Designing a nanobody against an acidic site on salmonid neurturin

This site on neurturin from Salmoninae posed a mixed chemical problem. Acidic side chains, which are costly to bury without a partner, lay beside greasy leucines and isoleucine on a surface of strands and loops. Every structure and effect described here was computed, not measured.

The target sequence: MCFYPATLGSGLSRNSREESQESSSQRTKGGKSGRRRRLKPCSLREVEVTVGELGLGYDSDEILLFRYCSGRCTASRRRNYDIALEHTRRAGLIKKGRRDKVQYSPCCRPIAYEKDISFLDNNSRYHTVQEVLARECGCA

The starting nanobody (VHH): EVQLQASGGGLVQAGGSLRLSCAASRSVISTSINGWYRQAPGKQRELVASISSYGRTSYPDSVKGRFAISRDNAENTVYLQMNSLKPEDTAVYYCNTRDYATEDFWGQGTQVTVSS

Predicted structure:
Amino acid sequence: MCFYPATLGSGLSRNSREESQESSSQRTKGGKSGRRRRLKPCSLREVEVTVGELGLGYDSDEILLFRYCSGRCTASRRRNYDIALEHTRRAGLIKKGRRDKVQYSPCCRPIAYEKDISFLDNNSRYHTVQEVLARECGCA
Amino acid sequence: EVQLQASGGGLVQAGGSLRLSCAASRSVISTSINGWYRQAPGKQRELVASISSYGRTSYPDSVKGRFAISRDNAENTVYLQMNSLKPEDTAVYYCNTRDYATEDFWGQGTQVTVSS
Repeated sequence: MCFYPATLGSGLSRNSREESQESSSQRTKGGKSGRRRRLKPCSLREVEVTVGELGLGYDSDEILLFRYCSGRCTASRRRNYDIALEHTRRAGLIKKGRRDKVQYSPCCRPIAYEKDISFLDNNSRYHTVQEVLARECGCA
Repeated sequence: EVQLQASGGGLVQAGGSLRLSCAASRSVISTSINGWYRQAPGKQRELVASISSYGRTSYPDSVKGRFAISRDNAENTVYLQMNSLKPEDTAVYYCNTRDYATEDFWGQGTQVTVSS
């Protein structure tokens, strides 16, 4: 399952943002090319946080480099698989169960993980946790 | 390979202060995550301070408000300022540098003894 920024769809879904209209009051338009914050293609990003801040249920002030995937996957929608899937669905050739809602676009996600993280919690207990750090990102 | 040298320990009266230093053999402190840990005889090692590569710090409650970690990138050194010391702070103190892949590199420890 993918989540996109509120302006999902590379501009396509501006209106389907069921979330609602944020307080984006920046009205500077026209020459807004300085608006740079354009989402980049899916890529590996990094942020330093405490283990406690990962929200995995640990109380730890150890800091680590959290590696994660973020970015757009619009280019990946051009793989033959994606084209074929979209076409066969639109042609009504795929059985549609109530639970069979198929995701139309690939997600920016880890396609490989780094080593496990290891840390001390604030009670001096040692933990090892798998599949926390992304090593390689892709549109899947 | 990073080599770390911790120093500045010693004997101090309760309520006193000490400043520990951790010098790295290479210019990596400014791009690394660093921590101070301590271990008292018969006890497990525990974290006392962490600092991110960009200077954010974090402390467990047992030392928060009394200890301060800092970094001097020009000197390639990490510090631990310890104030309002208590006898329970008596331990060997170690510094480390953390690799992205959760590997830690440790220095030799320095003894801190707080007398009542």

Numbering runs sequentially along each chain, not by an antibody scheme. The binder's CDR1 lay against the target's Ile63, Leu64 and Leu65, and its CDR2 met Glu48, Glu53 and Asp61. The target's Glu62 took a hydrogen bond from framework Tyr37 and a salt bridge from CDR3 Arg98. Every edit below was made in the binder.

The first mutant combined Asn34→Ser in CDR1, Ser53→Tyr in CDR2, and Asp99→Leu and Asp104→Gln in CDR3. Only Ser53 had a steady contact, hydrogen bonding to the target's Glu48 through backbone and side chain. The prediction placed this mutant below the starting design. It gave no reliable bound structure, and no single edit could be blamed.

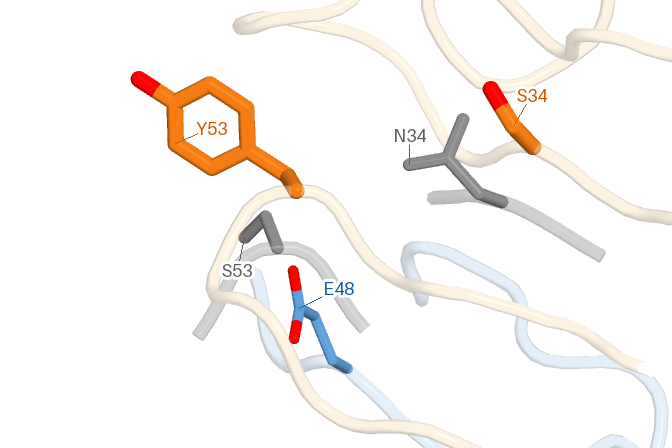
Ser53→Tyr and Asn34→Ser with the target's Glu48, showing old side chains in gray, new ones in orange and target residues in blue. These views use one predicted model apiece and draw its polar contacts as dashes; a bond that most other predictions lack is treated as absent in the text.

Asp99→Leu was then tried alone, at a CDR3 position with no lasting hold on the target. The predicted call was far worse, again without a dependable pose. Contacts did not explain this, though the aspartate may have helped shape the loop that presented neighboring Arg98.

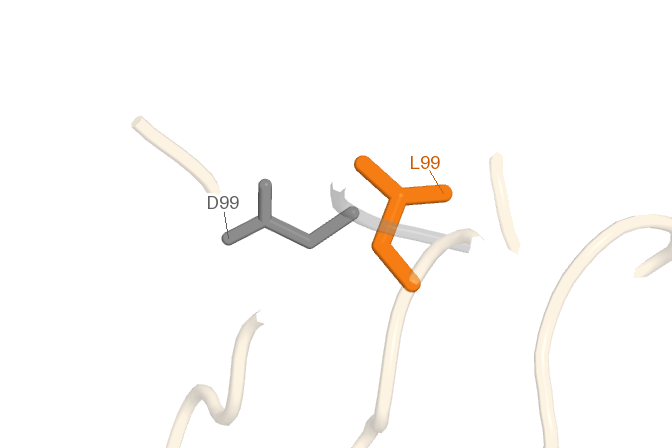
Asp99→Leu, with no target residue close enough to be drawn.

Arg56→Ser replaced a CDR2 residue that formed a salt bridge with the target's Glu53. The bottom line was much poorer predicted binding, and the complex could not be modelled with confidence. Serine has neither arginine's charge nor its reach, so the likely cost was that ion pair.

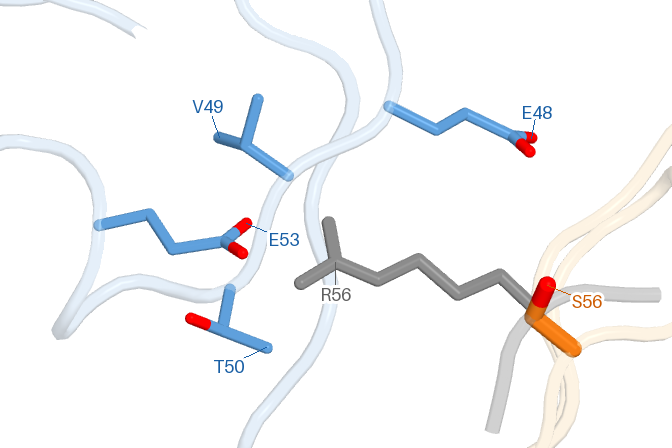
Arg56→Ser with the target's Glu48, Val49, Thr50 and Glu53.

Ser58→Asn changed a CDR2 residue that hydrogen bonded to the target's Asp61 and rested against it. Introduced into this binder, it was a large predicted setback, with no trustworthy pose. Asparagine can also donate hydrogen bonds, so the trouble may have been fitting a larger amide into a tight space.

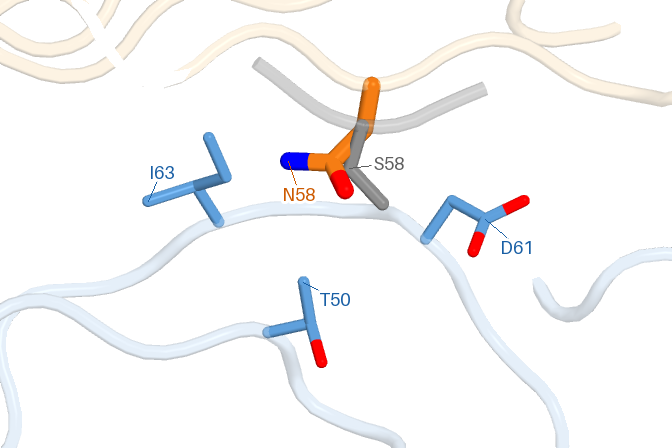
Ser58→Asn with the target's Thr50, Asp61 and Ile63.

Tyr54→Lys replaced a CDR2 tyrosine that lay against the target's Glu48 and hydrogen bonded to its backbone. The prediction put it above the starting design, making it the best design so far. Lys54 bonded to Glu48 through its own backbone, and no salt bridge appeared. A flexible polar side chain may have suited this acidic spot better than a bulky ring, but the contacts did not settle why.

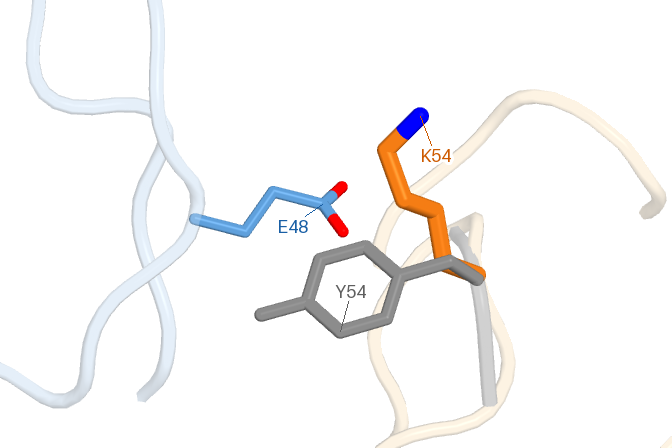
Tyr54→Lys with the target's Glu48.

On that Lys54 background came Ile29→Pro, Asn34→Ser, Ser53→Tyr and Ser58→Ala. The two CDR1 residues had no steady contacts, while Ser53 hydrogen bonded to the target's Glu48 and Ser58 to its Asp61. The computed call was better, and all four edits were carried forward in the best design so far.

Pro29 and Ser34 stayed clear of the target, Tyr53 only grazed Glu48, and Ala58 nestled against Asp61 and Ile63. The binder's Ser50 shifted its hydrogen bond from the backbone of Asp61 to that of Ile63 and leaned on Glu62. Its Thr31 reached Leu65, while its Ser52 let go of Ile63. A small readjustment of fit may have outweighed the lost hydrogen bonds, though no edit could take the credit alone.

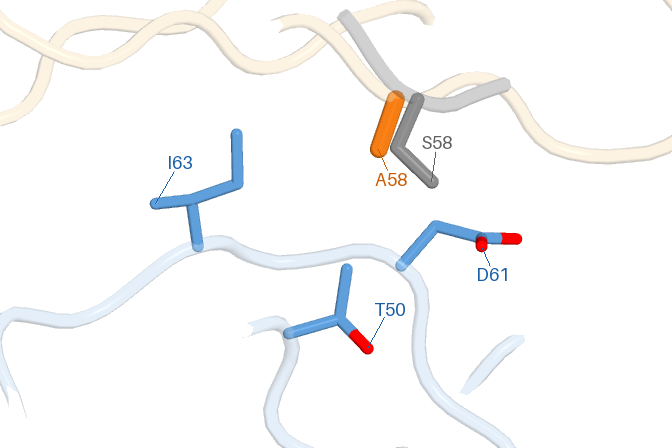
Ser58→Ala with the target's Thr50, Asp61 and Ile63.

Ala101→Asn altered a CDR3 residue with no steady target contact. The bottom line was that predicted binding was essentially unaffected, and alanine stayed. Asn101 just brushed the target's Glu114, probably too peripheral a contact to matter.

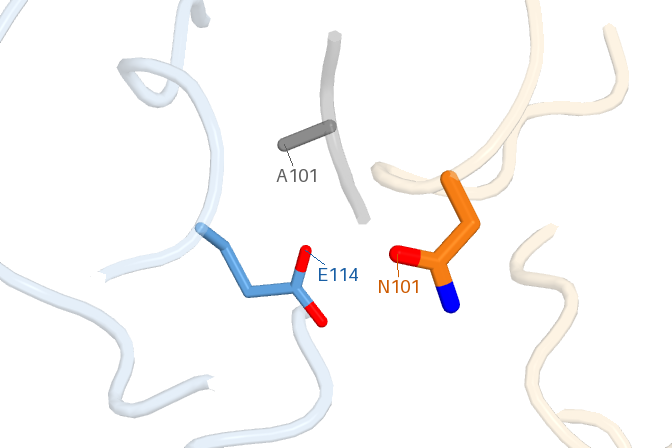
Ala101→Asn with the target's Glu114, the old binder laid onto the new pose.

Lys54→Ser revisited a residue that by now rested against the target's Glu48. Introduced into the best design so far, it was a neutral change for predicted binding, and lysine was retained. Ser54 hydrogen bonded to Glu48, while the binder's Arg56 lost its packing on Ile63. A positive charge thus seemed unnecessary here, and the earlier gain may have owed more to removing tyrosine.

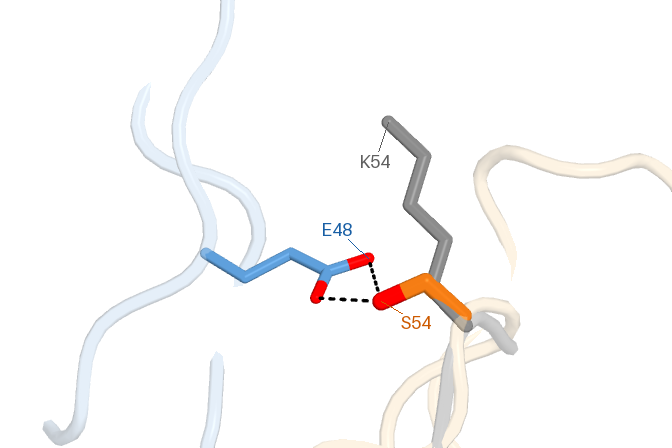
Lys54→Ser with the target's Glu48.

Ser52→Leu changed a CDR2 serine that sat against the target's Glu48 and hydrogen bonded to it. The prediction ranked it far below the best design so far, and no convincing complex emerged. Leucine probably crowded a close-fitting position while depriving the glutamate of a hydroxyl partner.

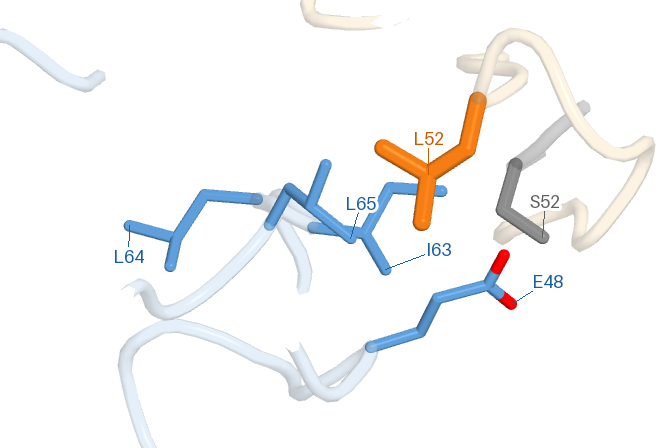
Ser52→Leu with the target's Glu48, Ile63, Leu64 and Leu65.

Tyr100→Ile replaced a CDR3 residue that by then only skimmed the target's Ile117 and Leu133. The predicted call was no real difference, so tyrosine remained. Ile100 packed against Leu65, Arg67, Glu114 and Leu133 of the target. The extra contact brought no evident benefit, suggesting that this patch contributed little.

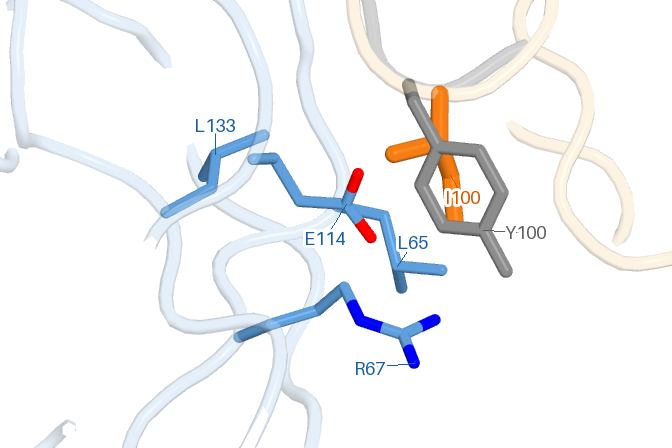
Tyr100→Ile with the target's Leu65, Arg67, Glu114 and Leu133.

Another mutant combined Tyr53→Arg, Lys54→Ser, Ala58→Ser and Asp104→Gln. Tyr53 had grazed the target's Glu48, Lys54 had rested on it, Ala58 had packed against Asp61 and Ile63, and Asp104 had no steady partner. The bottom line was poorer predicted binding, and the set was dropped.

Arg53 made only slight contact with Glu48, as did Gln104 with the target's Ser118. Ser54 hydrogen bonded to Glu48, and Ser58 to the Asp61 backbone while still touching Ile63. The binder's Tyr100 engaged Leu65 and Glu114, but its Ser50 lost packing on Glu62 and its Arg56 on Ile63. Looser central packing may have outweighed the added hydrogen bonds. Ser54 had been neutral alone, which pointed toward the other edits or their combination.

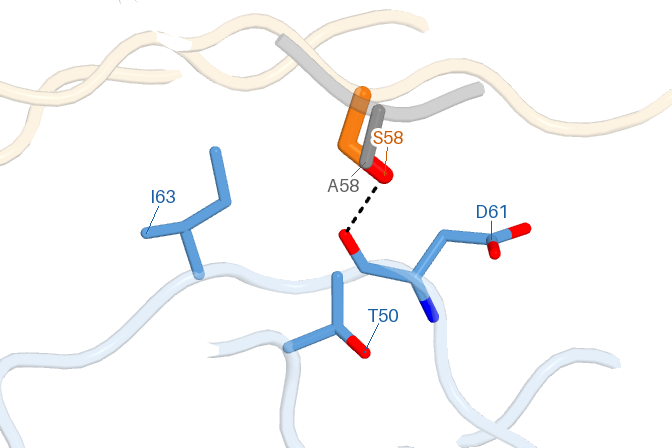
Ala58→Ser with the target's Thr50, Asp61 and Ile63.

Ser50→Thr, Ser52→Asn, Thr57→Ile and Tyr59→Arg came together in CDR2. Ser50 had packed on the target's Glu62 and Ile63 and bonded to the Ile63 backbone, and Ser52 had bonded to Glu48. Thr57 and Tyr59 had lightly touched Ile63 and Asp61, respectively. Introduced together, they were a large predicted setback and left the pose uncertain. Enlarging two closely fitted serines was a plausible cause, though the edits were not separated.

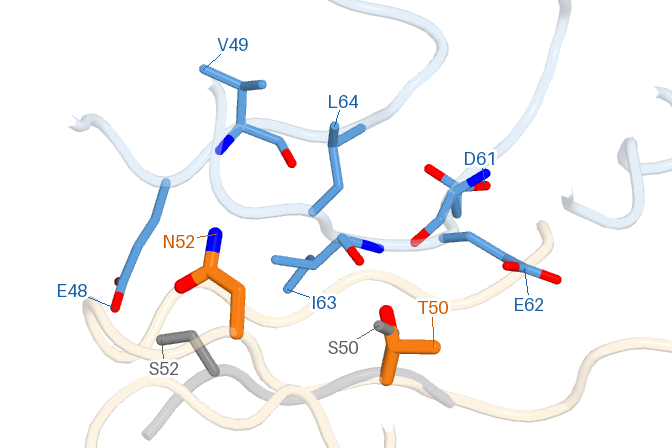
Ser50→Thr and Ser52→Asn with the target's Glu48, Asp61, Glu62 and Ile63, the mutant laid onto the earlier design's pose.

The next mutant carried Thr31→Arg, Ile51→Tyr, Ser52→Glu and Ala58→Trp. Thr31 had rested on the target's Leu65, Ile51 had brushed Ile63, Ser52 had bonded to Glu48, and Ala58 had sat against Asp61 and Ile63. The prediction placed it far below the best design so far, without a credible bound structure. The new Glu52 could have repelled Glu48, and tryptophan may have overfilled position 58, but neither effect was isolated.

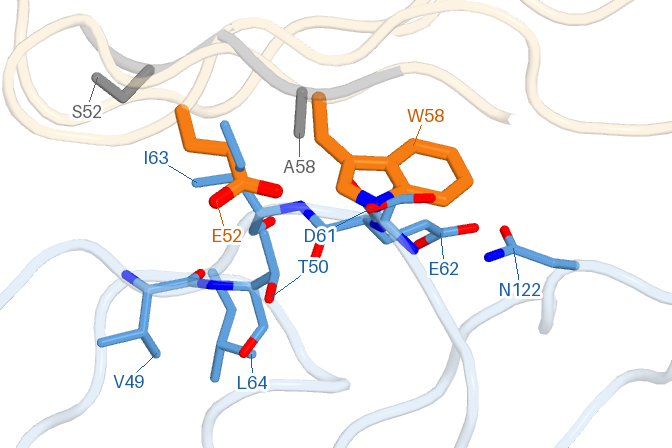
Ala58→Trp and Ser52→Glu with the target's Thr50, Asp61, Glu62 and Ile63, the mutant laid onto the earlier design's pose.

Tyr59→Trp enlarged a CDR2 residue in glancing contact with the target's Asp61. The computed call was about the same, and tyrosine was kept. Trp59 touched Asp61 just as lightly, so the larger ring probably lay mostly outside the interface.

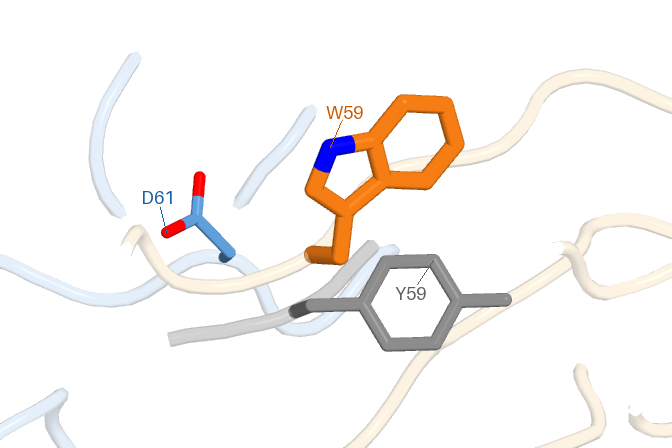
Tyr59→Trp with the target's Asp61.

Thr31→Ser removed a methyl group from a CDR1 residue that packed against the target's Leu65. The bottom line was little change in predicted binding, and threonine stayed. Ser31 only skimmed Leu65, suggesting that this packing was a minor contribution.

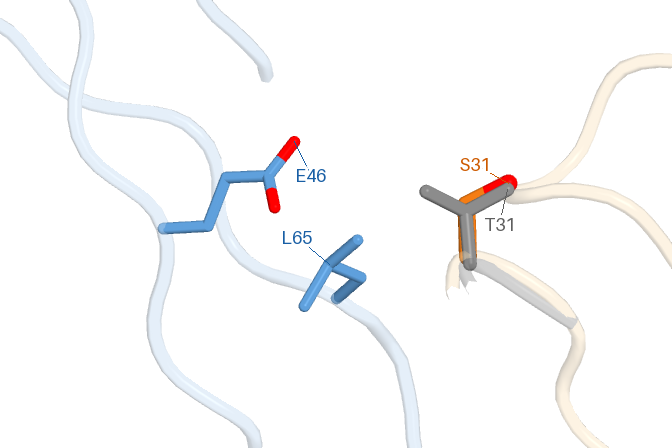
Thr31→Ser with the target's Glu46 and Leu65.

The best design overall carried Ile29→Pro, Asn34→Ser, Ser53→Tyr, Tyr54→Lys and Ser58→Ala. It was predicted to bind far better than the start, with moderate confidence in the modelled interface.

Its sequence: EVQLQASGGGLVQAGGSLRLSCAASRSVPSTSISGWYRQAPGKQRELVASISYKGRTAYPDSVKGRFAISRDNAENTVYLQMNSLKPEDTAVYYCNTRDYATEDFWGQGTQVTVSS

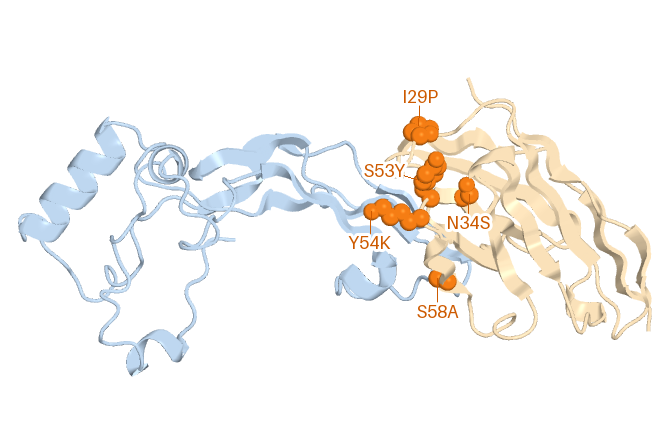
The whole final complex, with the target pale blue, the binder pale orange and side chains that differ from the start as orange spheres.

For this target, the predictions favored small binder residues where CDR2 fitted closely, and a long positive side chain reaching the target's Glu53. That meant Ser52 bonding to Glu48, Ala58 against Asp61 and Ile63, Ser50 at the Ile63 backbone, and Arg56 supplying the salt bridge. At position 54, lysine was preferred to tyrosine, and serine did about as well as lysine. The binder's Tyr37 and Arg98 held Glu62, Ile33 covered Ile63 and Leu64, Leu47 lay on Asp61 and Glu62, and the Arg45 backbone bonded to Ser124, although none of these was tested by an edit.

The predictions argued against larger side chains at binder positions 52 and 58, and less clearly at 50. They also disfavored trading Arg56 for serine, or Asp99 for leucine despite its lack of target contacts. The single edits at 31, 59, 100 and 101 changed little, and adding contacts did not by itself improve predicted binding.